The surface covered by this antibody Fv consisted of a largely hydrophobic stretch of strand and loop, together with a neighbouring helical patch, on the chalcone isomerase domain-containing protein of Litorilituus sediminis. Every structure was predicted, and every binding outcome was inferred from those models rather than measured.

Target sequence: MKQVGSAKFSLLFWDIYESTLYTHSGTYSSLQSDSPVYFKIRYLRDISSQELIARTLEQWQHLAIPDEKIEQYSELLTDLWPDIKAGDSLALLKTASQSQFFFNDKAIGMVDNQQFGDDFLSIWLSTNTSQPALRRQLLGVQYDGS

Starting design: VH: QVQLQESGPGLVKPSETLSLTCTVSGGSIGKGYPTWGWIRQPPGKGLEWIGSILLKNLTYYNPSLKSRVTISVDTSKNQFSLKMNSMTAADTAVYYCAREPLEYSDDMGKYVLAGFQYWGQGTLVTVSS VL: QSALTQPPSVSGAPGQRVAISCTGSSANIGAGNPVHWYQQLPRTAPKLLIYGNSKRPSGVPDRFSGSQSGTSASLVITGLQPEDEADYFCQSTDDRSAETVFGTGTKVTVL

The two are predicted to dock like this:
Amino acid sequence: MKQVGSAKFSLLFWDIYESTLYTHSGTYSSLQSDSPVYFKIRYLRDISSQELIARTLEQWQHLAIPDEKIEQYSELLTDLWPDIKAGDSLALLKTASQSQFFFNDKAIGMVDNQQFGDDFLSIWLSTNTSQPALRRQLLGVQYDGS
Amino acid sequence: QVQLQESGPGLVKPSETLSLTCTVSGGSIGKGYPTWGWIRQPPGKGLEWIGSILLKNLTYYNPSLKSRVTISVDTSKNQFSLKMNSMTAADTAVYYCAREPLEYSDDMGKYVLAGFQYWGQGTLVTVSS
Amino acid sequence: QSALTQPPSVSGAPGQRVAISCTGSSANIGAGNPVHWYQQLPRTAPKLLIYGNSKRPSGVPDRFSGSQSGTSASLVITGLQPEDEADYFCQSTDDRSAETVFGTGTKVTVL
């Protein structure tokens, strides 16, 4: 797979994480694409699984994902996500029908829910993302301004 | 829309601990990436930043006060707090709580402070025996 | 403990222009960290006047302007009015000490 773009999320004095988006073409089309998307986050600080899940739920609330879905997703993530130490990576391979999580490049579990991958990636890639600068960097120049 | 209100004692004895609480209304303290800060002003003097907290656990403090200051967040009460140990007469001041958001800086490639837009009305704390 | 340096006072007649300097270092203003300005009327909390070096919040008149160059910043008030008599403070971030720093403060007097 080819890199589409990458972004570092830094707040004031702290680097929080680096993220990289990959596709087969090296470009990204809309979230309705059936082509595989690989999204990898390398964390630069320790974060507990409970805190990571809480931040994820907040982002889905910002995107107006229905509470019913958020509750279902929270239970799935509680079973899958480990505590993070600085230097660890967490990645999602999204296909048309399912999503596979990787921790430090090792498969840790699959989410067999067709909507989950799009809802998860929308945190970074939606036009309504709370992080529009990160979105521009992840999508590269060809998607900026749409 | 966002409103902040300080609460706590107005009189503290020397060597004792000051405990102040800031109650936030018109918005959730746990949402987004604002910073929550404490600033003080001795009578007739300038502003001195005490410390701030981001994401409930990223604290940063005035280095001259750091050894005796703790700032914490209670999201269930929508409050953040200041504790300052070993109070002296020099600590007599008006204490403000305030909210300072982050904005992305393209030039610096990161989120940076964007100024304290929301302030409490301030509370006078007198340190006297 | 660190502070940005401001003149203790400046004065001007109504309608005139005053400028307030805010001098920092390579660790704060000179590192590219933005400068913010506050107006404080007697017995009130500070009010954000300028942020991000030169941006005005809604409701702040355009006779207030800010700029930054090198390790310093400046607040300019044109068309000085009696209600501009107040204390003014600058603020920035210091990267070396990982802190917020305020300026020493400037009293503006309208003659």

Numbering is sequential along each chain. Antibody residues are marked heavy or light, and residues with neither label belong to the target.

In the starting model, heavy Y111 in CDR-H3 paired its backbone with those of S10 and L12, while its ring lay against F9 and L11. Heavy Y33, heavy Y60 and several heavy-chain leucines covered the hydrophobic side chains from F9 to W14, and CDR-L3 met F13. At the helical patch, heavy Y104 reached A133 and Q137, and heavy D106 formed a salt bridge with R136. Each mutant was built on and compared with the reference, the best design up to that point, which was initially the starting design.

## Mutant 1

Heavy L54M + heavy Y104L was predicted to bind worse. The methionine met L11 and W14 just as the leucine had. Heavy L104, however, exchanged the tyrosine's contact with A133 and hydrogen bond to Q137 for a contact with P132. Heavy K110 and heavy Y111 also lost hydrogen bonds to the backbones of L12 and S10, respectively. New CDR-H1 contacts with R55 apparently did not compensate for a less well seated CDR-H3.

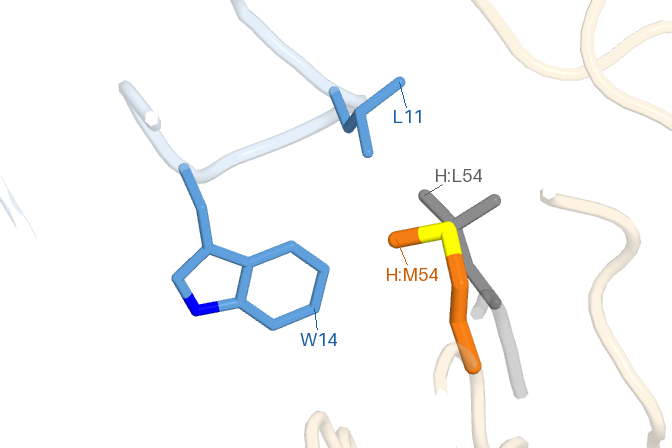
Heavy L54M beside L11 and W14, with the old side chain in gray, the new one in orange and target residues in blue. Here and below, any dashes link polar atoms that lie close in one sampled model; the text follows the consensus of the predictions, so the two can differ.

## Mutant 2

Predicted binding was about the same with heavy G30S + heavy K31S + heavy D106E, and the reference was kept. Heavy position 30 still only grazed E58, and heavy position 31 had no consistent contact before or after. Glutamate preserved the negative charge and the salt bridge to R136, which may explain why its extra length was accommodated here.

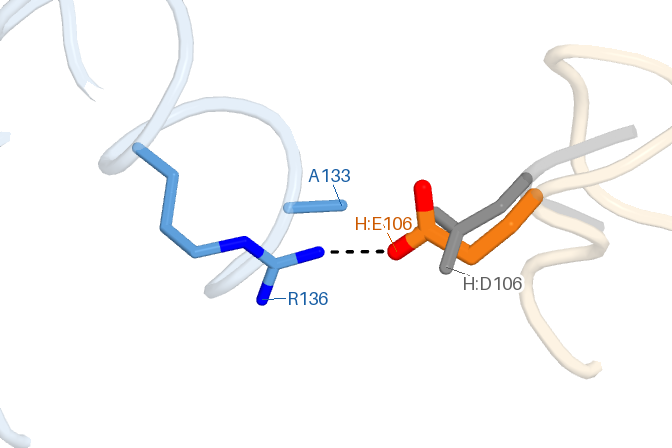
Heavy D106E with A133 and R136.

## Mutant 3

Heavy Y104F + light A98K was predicted to be highly advantageous and became the reference. Without the hydroxyl, the ring gave up its hydrogen bond to Q137 and lay along Q131, P132, A133 and L134. Heavy D106 gained packing against A133 and a hydrogen bond to its backbone, and heavy Y33 reached R55. Light K98 contacted F13 as the alanine had. A closer fit to the helical patch was a plausible cause, although neither edit was tested alone.

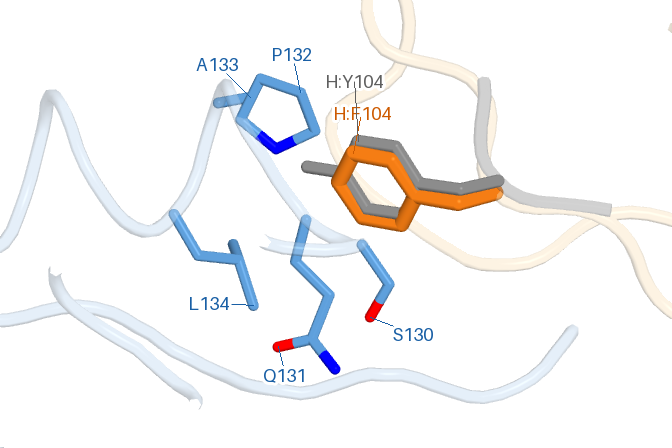
Heavy Y104F beside S130 through L134, with the old binder overlaid on the new pose.

## Mutant 4

With heavy G32S + heavy L55Q + light T93D, predicted binding was much weaker. Heavy G32 had hydrogen-bonded to E58 through its backbone, whereas the serine made no lasting contact. The polar heavy Q55 abandoned the leucine's packing against L11. Light D93 stayed against F13, placing a charge beside a hydrophobic ring, which is generally costly. Heavy F104 also slipped off Q131 and P132.

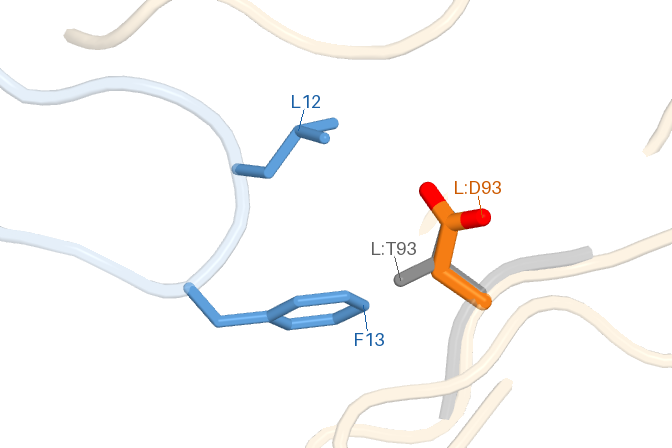
Light T93D near L12 and F13, with the old binder overlaid on the new pose.

## Mutant 5

Heavy D106I + heavy Y111I + light E99V was predicted to be severely damaging. Heavy I106 lost both the R136 salt bridge and the hold on A133. Heavy I111 still covered F9 and L11, but no longer paired with the target backbone or bonded to Q131. Light position 99 remained marginal to F13. Hydrophobic bulk thus seemed a poor substitute for the polar interactions of CDR-H3.

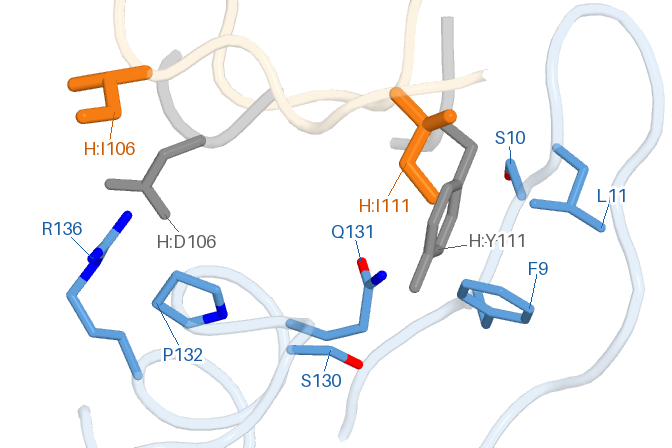
Heavy Y111I + heavy D106I with target residues including F9, S10, L11, Q131 and R136.

## Mutant 6

The combination heavy G32L + heavy L55I + heavy Y60F was predicted to bind worse. Heavy F60 retained the tyrosine's contacts with L12, F13 and W14, so the visible losses lay elsewhere. Heavy L32 replaced the backbone bond to E58 with glancing contacts, and heavy I55 and heavy L54 both came away from L11. Heavy F104 lost Q131 and P132.

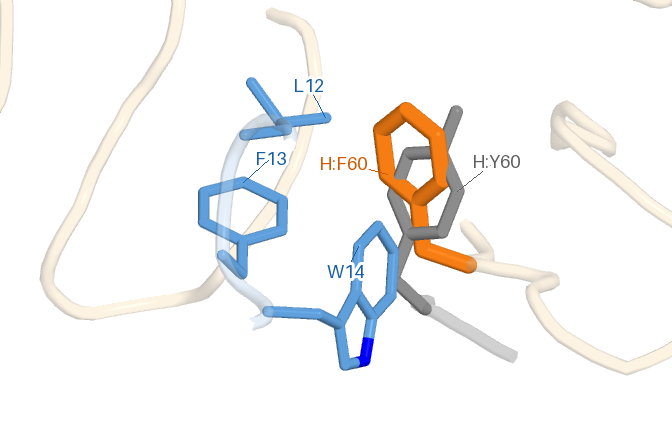
Heavy Y60F with L12, F13 and W14.

## Mutant 7

Heavy G30S + light E99M gave much weaker predicted binding. The contacts at the edited sites did not explain this: heavy S30 kept the glycine's backbone bond to R55, and light M99 brushed F13 as the glutamate had. The clearest loss was indirect, with heavy F104 leaving Q131, P132 and L134, and it could not be assigned to either edit.

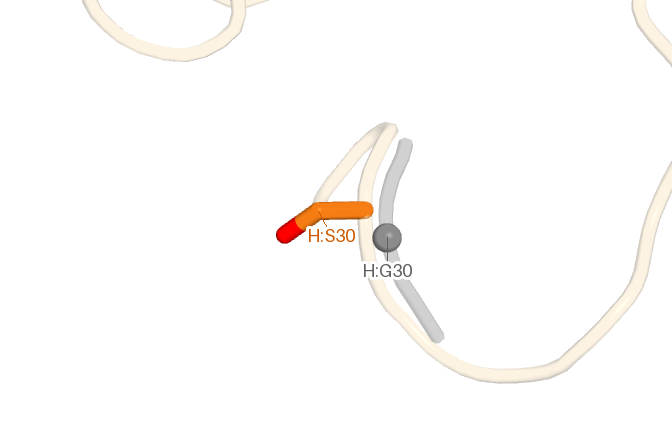
Heavy G30S, with the old binder overlaid on the new pose and no target residue near enough to draw.

## Mutant 8

Heavy K31G + heavy T35S + heavy F104Y was predicted to be damaging. The two CDR-H1 positions had little or no contact to lose. The restored tyrosine returned to its starting arrangement, against A133 and bonded to Q137, while heavy D106 lost its interactions with A133. In this setting, the Q137 bond appeared to be worth less than the broader packing it replaced.

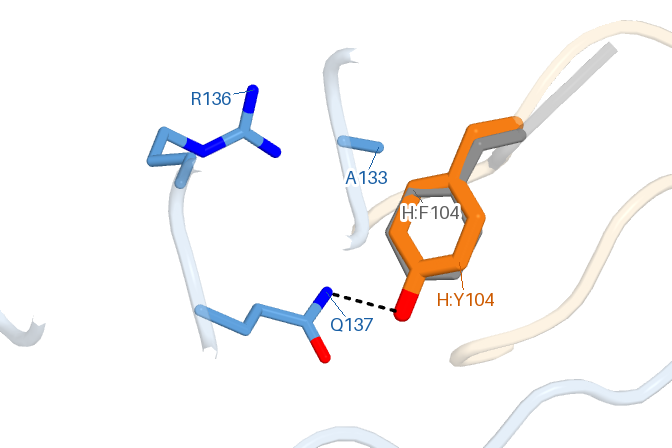
Heavy F104Y near A133, R136 and Q137, with the old binder overlaid on the new pose.

## Mutant 9

Heavy F104Y + heavy L113G was predicted to be tolerated, roughly matching the reference without replacing it. This time the tyrosine stayed along Q131, P132 and A133 and hydrogen-bonded to the backbone of L134, suggesting that ring placement mattered more than the hydroxyl itself. Heavy G113 gave up most of the leucine's contact with L12, but heavy L102 gained contact there and may have compensated.

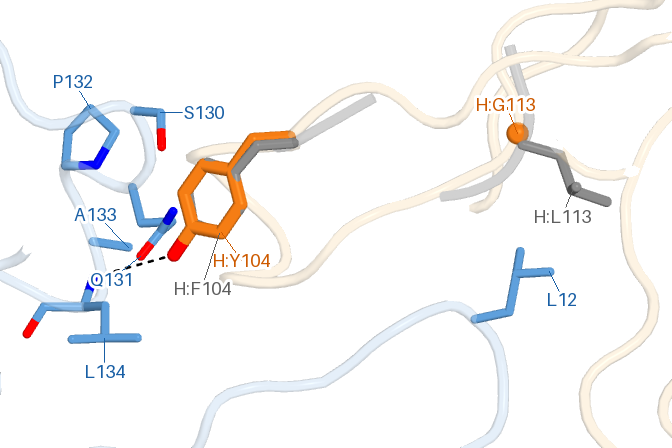
Heavy F104Y + heavy L113G with L12 and S130 through L134.

## Mutant 10

Heavy G30Y + heavy F104A was predicted to bind far worse. Alanine, with only a methyl group, kept none of the ring's contacts on the helical patch, and heavy D106 lost its hold on A133. The bulky heavy Y30 lacked the glycine's backbone bond to R55, and heavy Y33 left that arginine too. Either set of losses could have contributed.

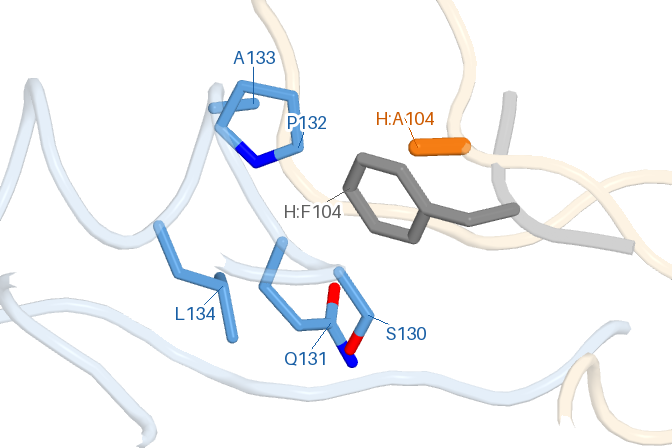
Heavy F104A beside S130 through L134.

## Mutant 11

For heavy G30Y + heavy K31N + heavy D106E, predicted binding was much weaker. Heavy Y30 again lacked the R55 bond, and heavy N31 lost the lysine's faint contacts with R55 and E58. Heavy E106 maintained the salt bridge but not the aspartate's interactions with A133, while heavy F104 lost Q131, P132 and L134. Pairing with R136 was apparently insufficient to preserve the surrounding fit.

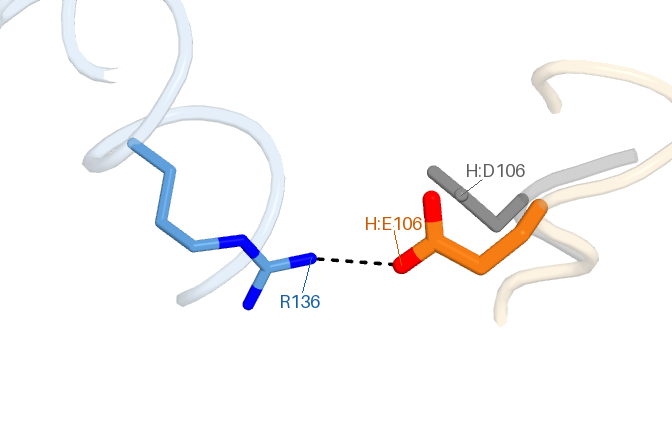
Heavy D106E and R136, with the old binder overlaid on the new pose.

## Mutant 12

Heavy T59V + heavy Y60V + heavy F104W was predicted to be strongly damaging. Heavy position 59 stayed peripheral to W14, and the short heavy V60 reached F13 and W14 but no longer L12. Despite its size, heavy W104 packed only against A133, suggesting that the indole fitted poorly where phenylalanine had lain. Heavy D106 also lost A133, and heavy Y33 lost R55.

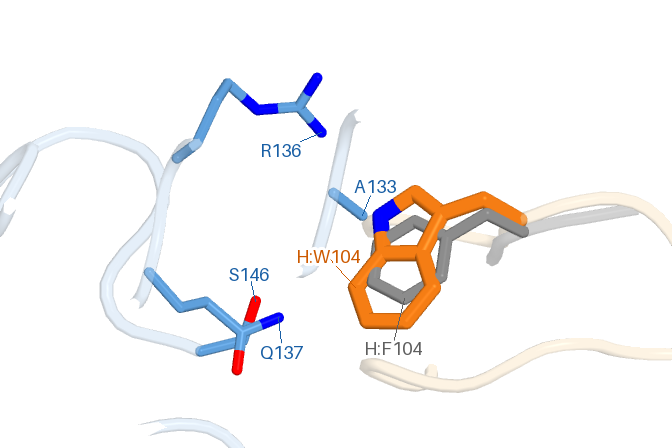
Heavy F104W near A133, R136, Q137 and S146, with the old binder overlaid on the new pose.

## Mutant 13

The mutant carrying heavy G32W + heavy F104Y + heavy K110Q was predicted to bind much worse. Heavy W32 found new packing against F9, L11 and R55, but the E58 bond disappeared and heavy Y33 lost F9 and R55, as though displaced by its neighbour. Heavy Y104 packed only against P132, with a hydrogen bond to the A133 backbone. Heavy Q110 retained neither the lysine's contact with S10 nor its bond to the L12 backbone.

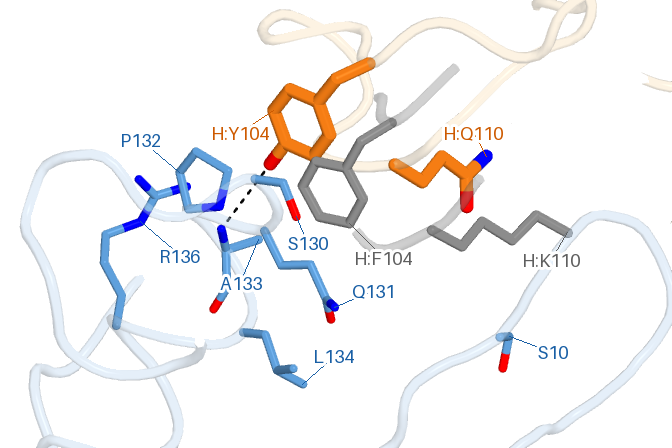
Heavy F104Y + heavy K110Q with S10, S130 through L134, and R136.

## Mutant 14

With heavy G30S + heavy P34K + heavy G109A, predicted binding was stronger, and this mutant became the reference. Heavy S30 kept the backbone bond to R55, and heavy position 34 had no stable target contact as either proline or lysine. Heavy A109 added a faint touch on Q137, and heavy K110 gained packing against L12. These modest changes did not clearly explain the gain. Replacing glycines and a proline may have altered the preferred loop shapes, but no edit could be credited individually.

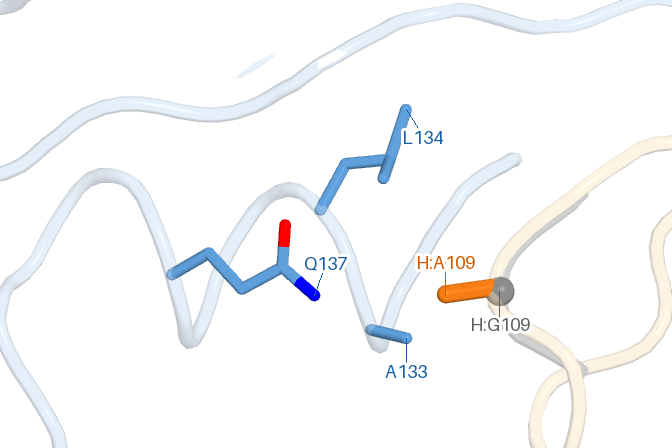
Heavy G109A with A133, L134 and Q137.

## Mutant 15

Heavy F104Y + heavy D106Y + heavy K110E was predicted to be very damaging. Heavy Y104 kept Q131 and P132 and bonded to the A133 backbone, but lost L134. Heavy Y106 traded the salt bridge and A133 interactions for packing against P132. The charge-reversed heavy E110 left S10 and L12, and heavy Y111 lost its backbone pairing and its Q131 bond. The loss of polar anchors on both parts of the surface probably accounted for the result.

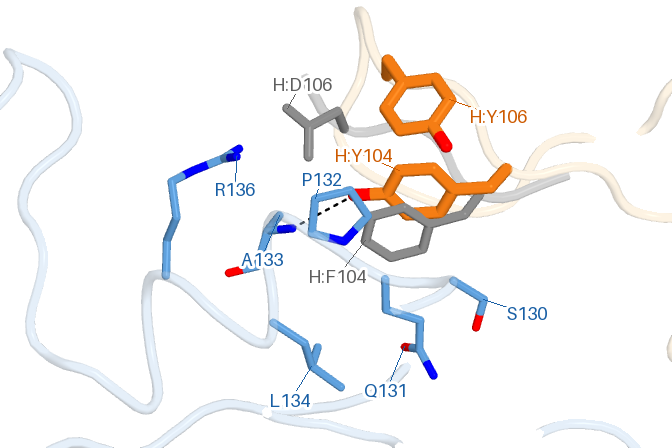
Heavy F104Y + heavy D106Y with S130 through L134 and R136.

## The resulting design

Mutant 14 was the best design overall and was predicted to bind far better than the start. It carried heavy G30S + heavy P34K + heavy Y104F + heavy G109A + light A98K.

Final design: VH: QVQLQESGPGLVKPSETLSLTCTVSGGSISKGYKTWGWIRQPPGKGLEWIGSILLKNLTYYNPSLKSRVTISVDTSKNQFSLKMNSMTAADTAVYYCAREPLEFSDDMAKYVLAGFQYWGQGTLVTVSS VL: QSALTQPPSVSGAPGQRVAISCTGSSANIGAGNPVHWYQQLPRTAPKLLIYGNSKRPSGVPDRFSGSQSGTSASLVITGLQPEDEADYFCQSTDDRSKETVFGTGTKVTVL

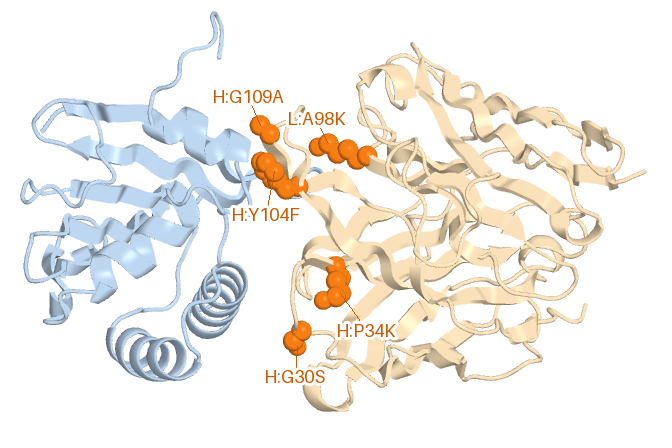
The final complex, with the target in pale blue, the binder in pale orange and side chains that differ from the start as orange spheres.

On the strand and loop, the predictions favored aromatic and aliphatic cover secured by hydrogen bonds. Heavy Y33 and heavy Y111 covered F9 and L11, heavy Y60 spanned L12 to W14, and heavy L54, heavy L58, heavy L102 and heavy L113 filled in around them. Light T93 and light K98 met F13. Heavy K110 and heavy Y111 bonded to the target backbone, and every mutant replacing either was predicted to bind far worse, whereas heavy L113 appeared dispensable in one combination.

On the helical patch, the predictions favored a phenyl ring at heavy position 104 lying along Q131 to L134, and a short acidic side chain at heavy position 106 engaging both A133 and R136. Tyrosine and glutamate, respectively, were tolerated only in some combinations. Beside R55 and E58, they favored small residues that made backbone bonds: glycine or serine at heavy position 30, and glycine at heavy position 32.

Because edits always came in groups, the cautions are inferences. The predictions argued against alanine, leucine or tryptophan at heavy position 104, removing the charge at heavy position 106 or 110, a bulky residue at heavy position 30, and replacing heavy G32. They also favored keeping the fit of heavy F104 intact, since it loosened in several mutants with weaker predicted binding even when the edits lay in other loops.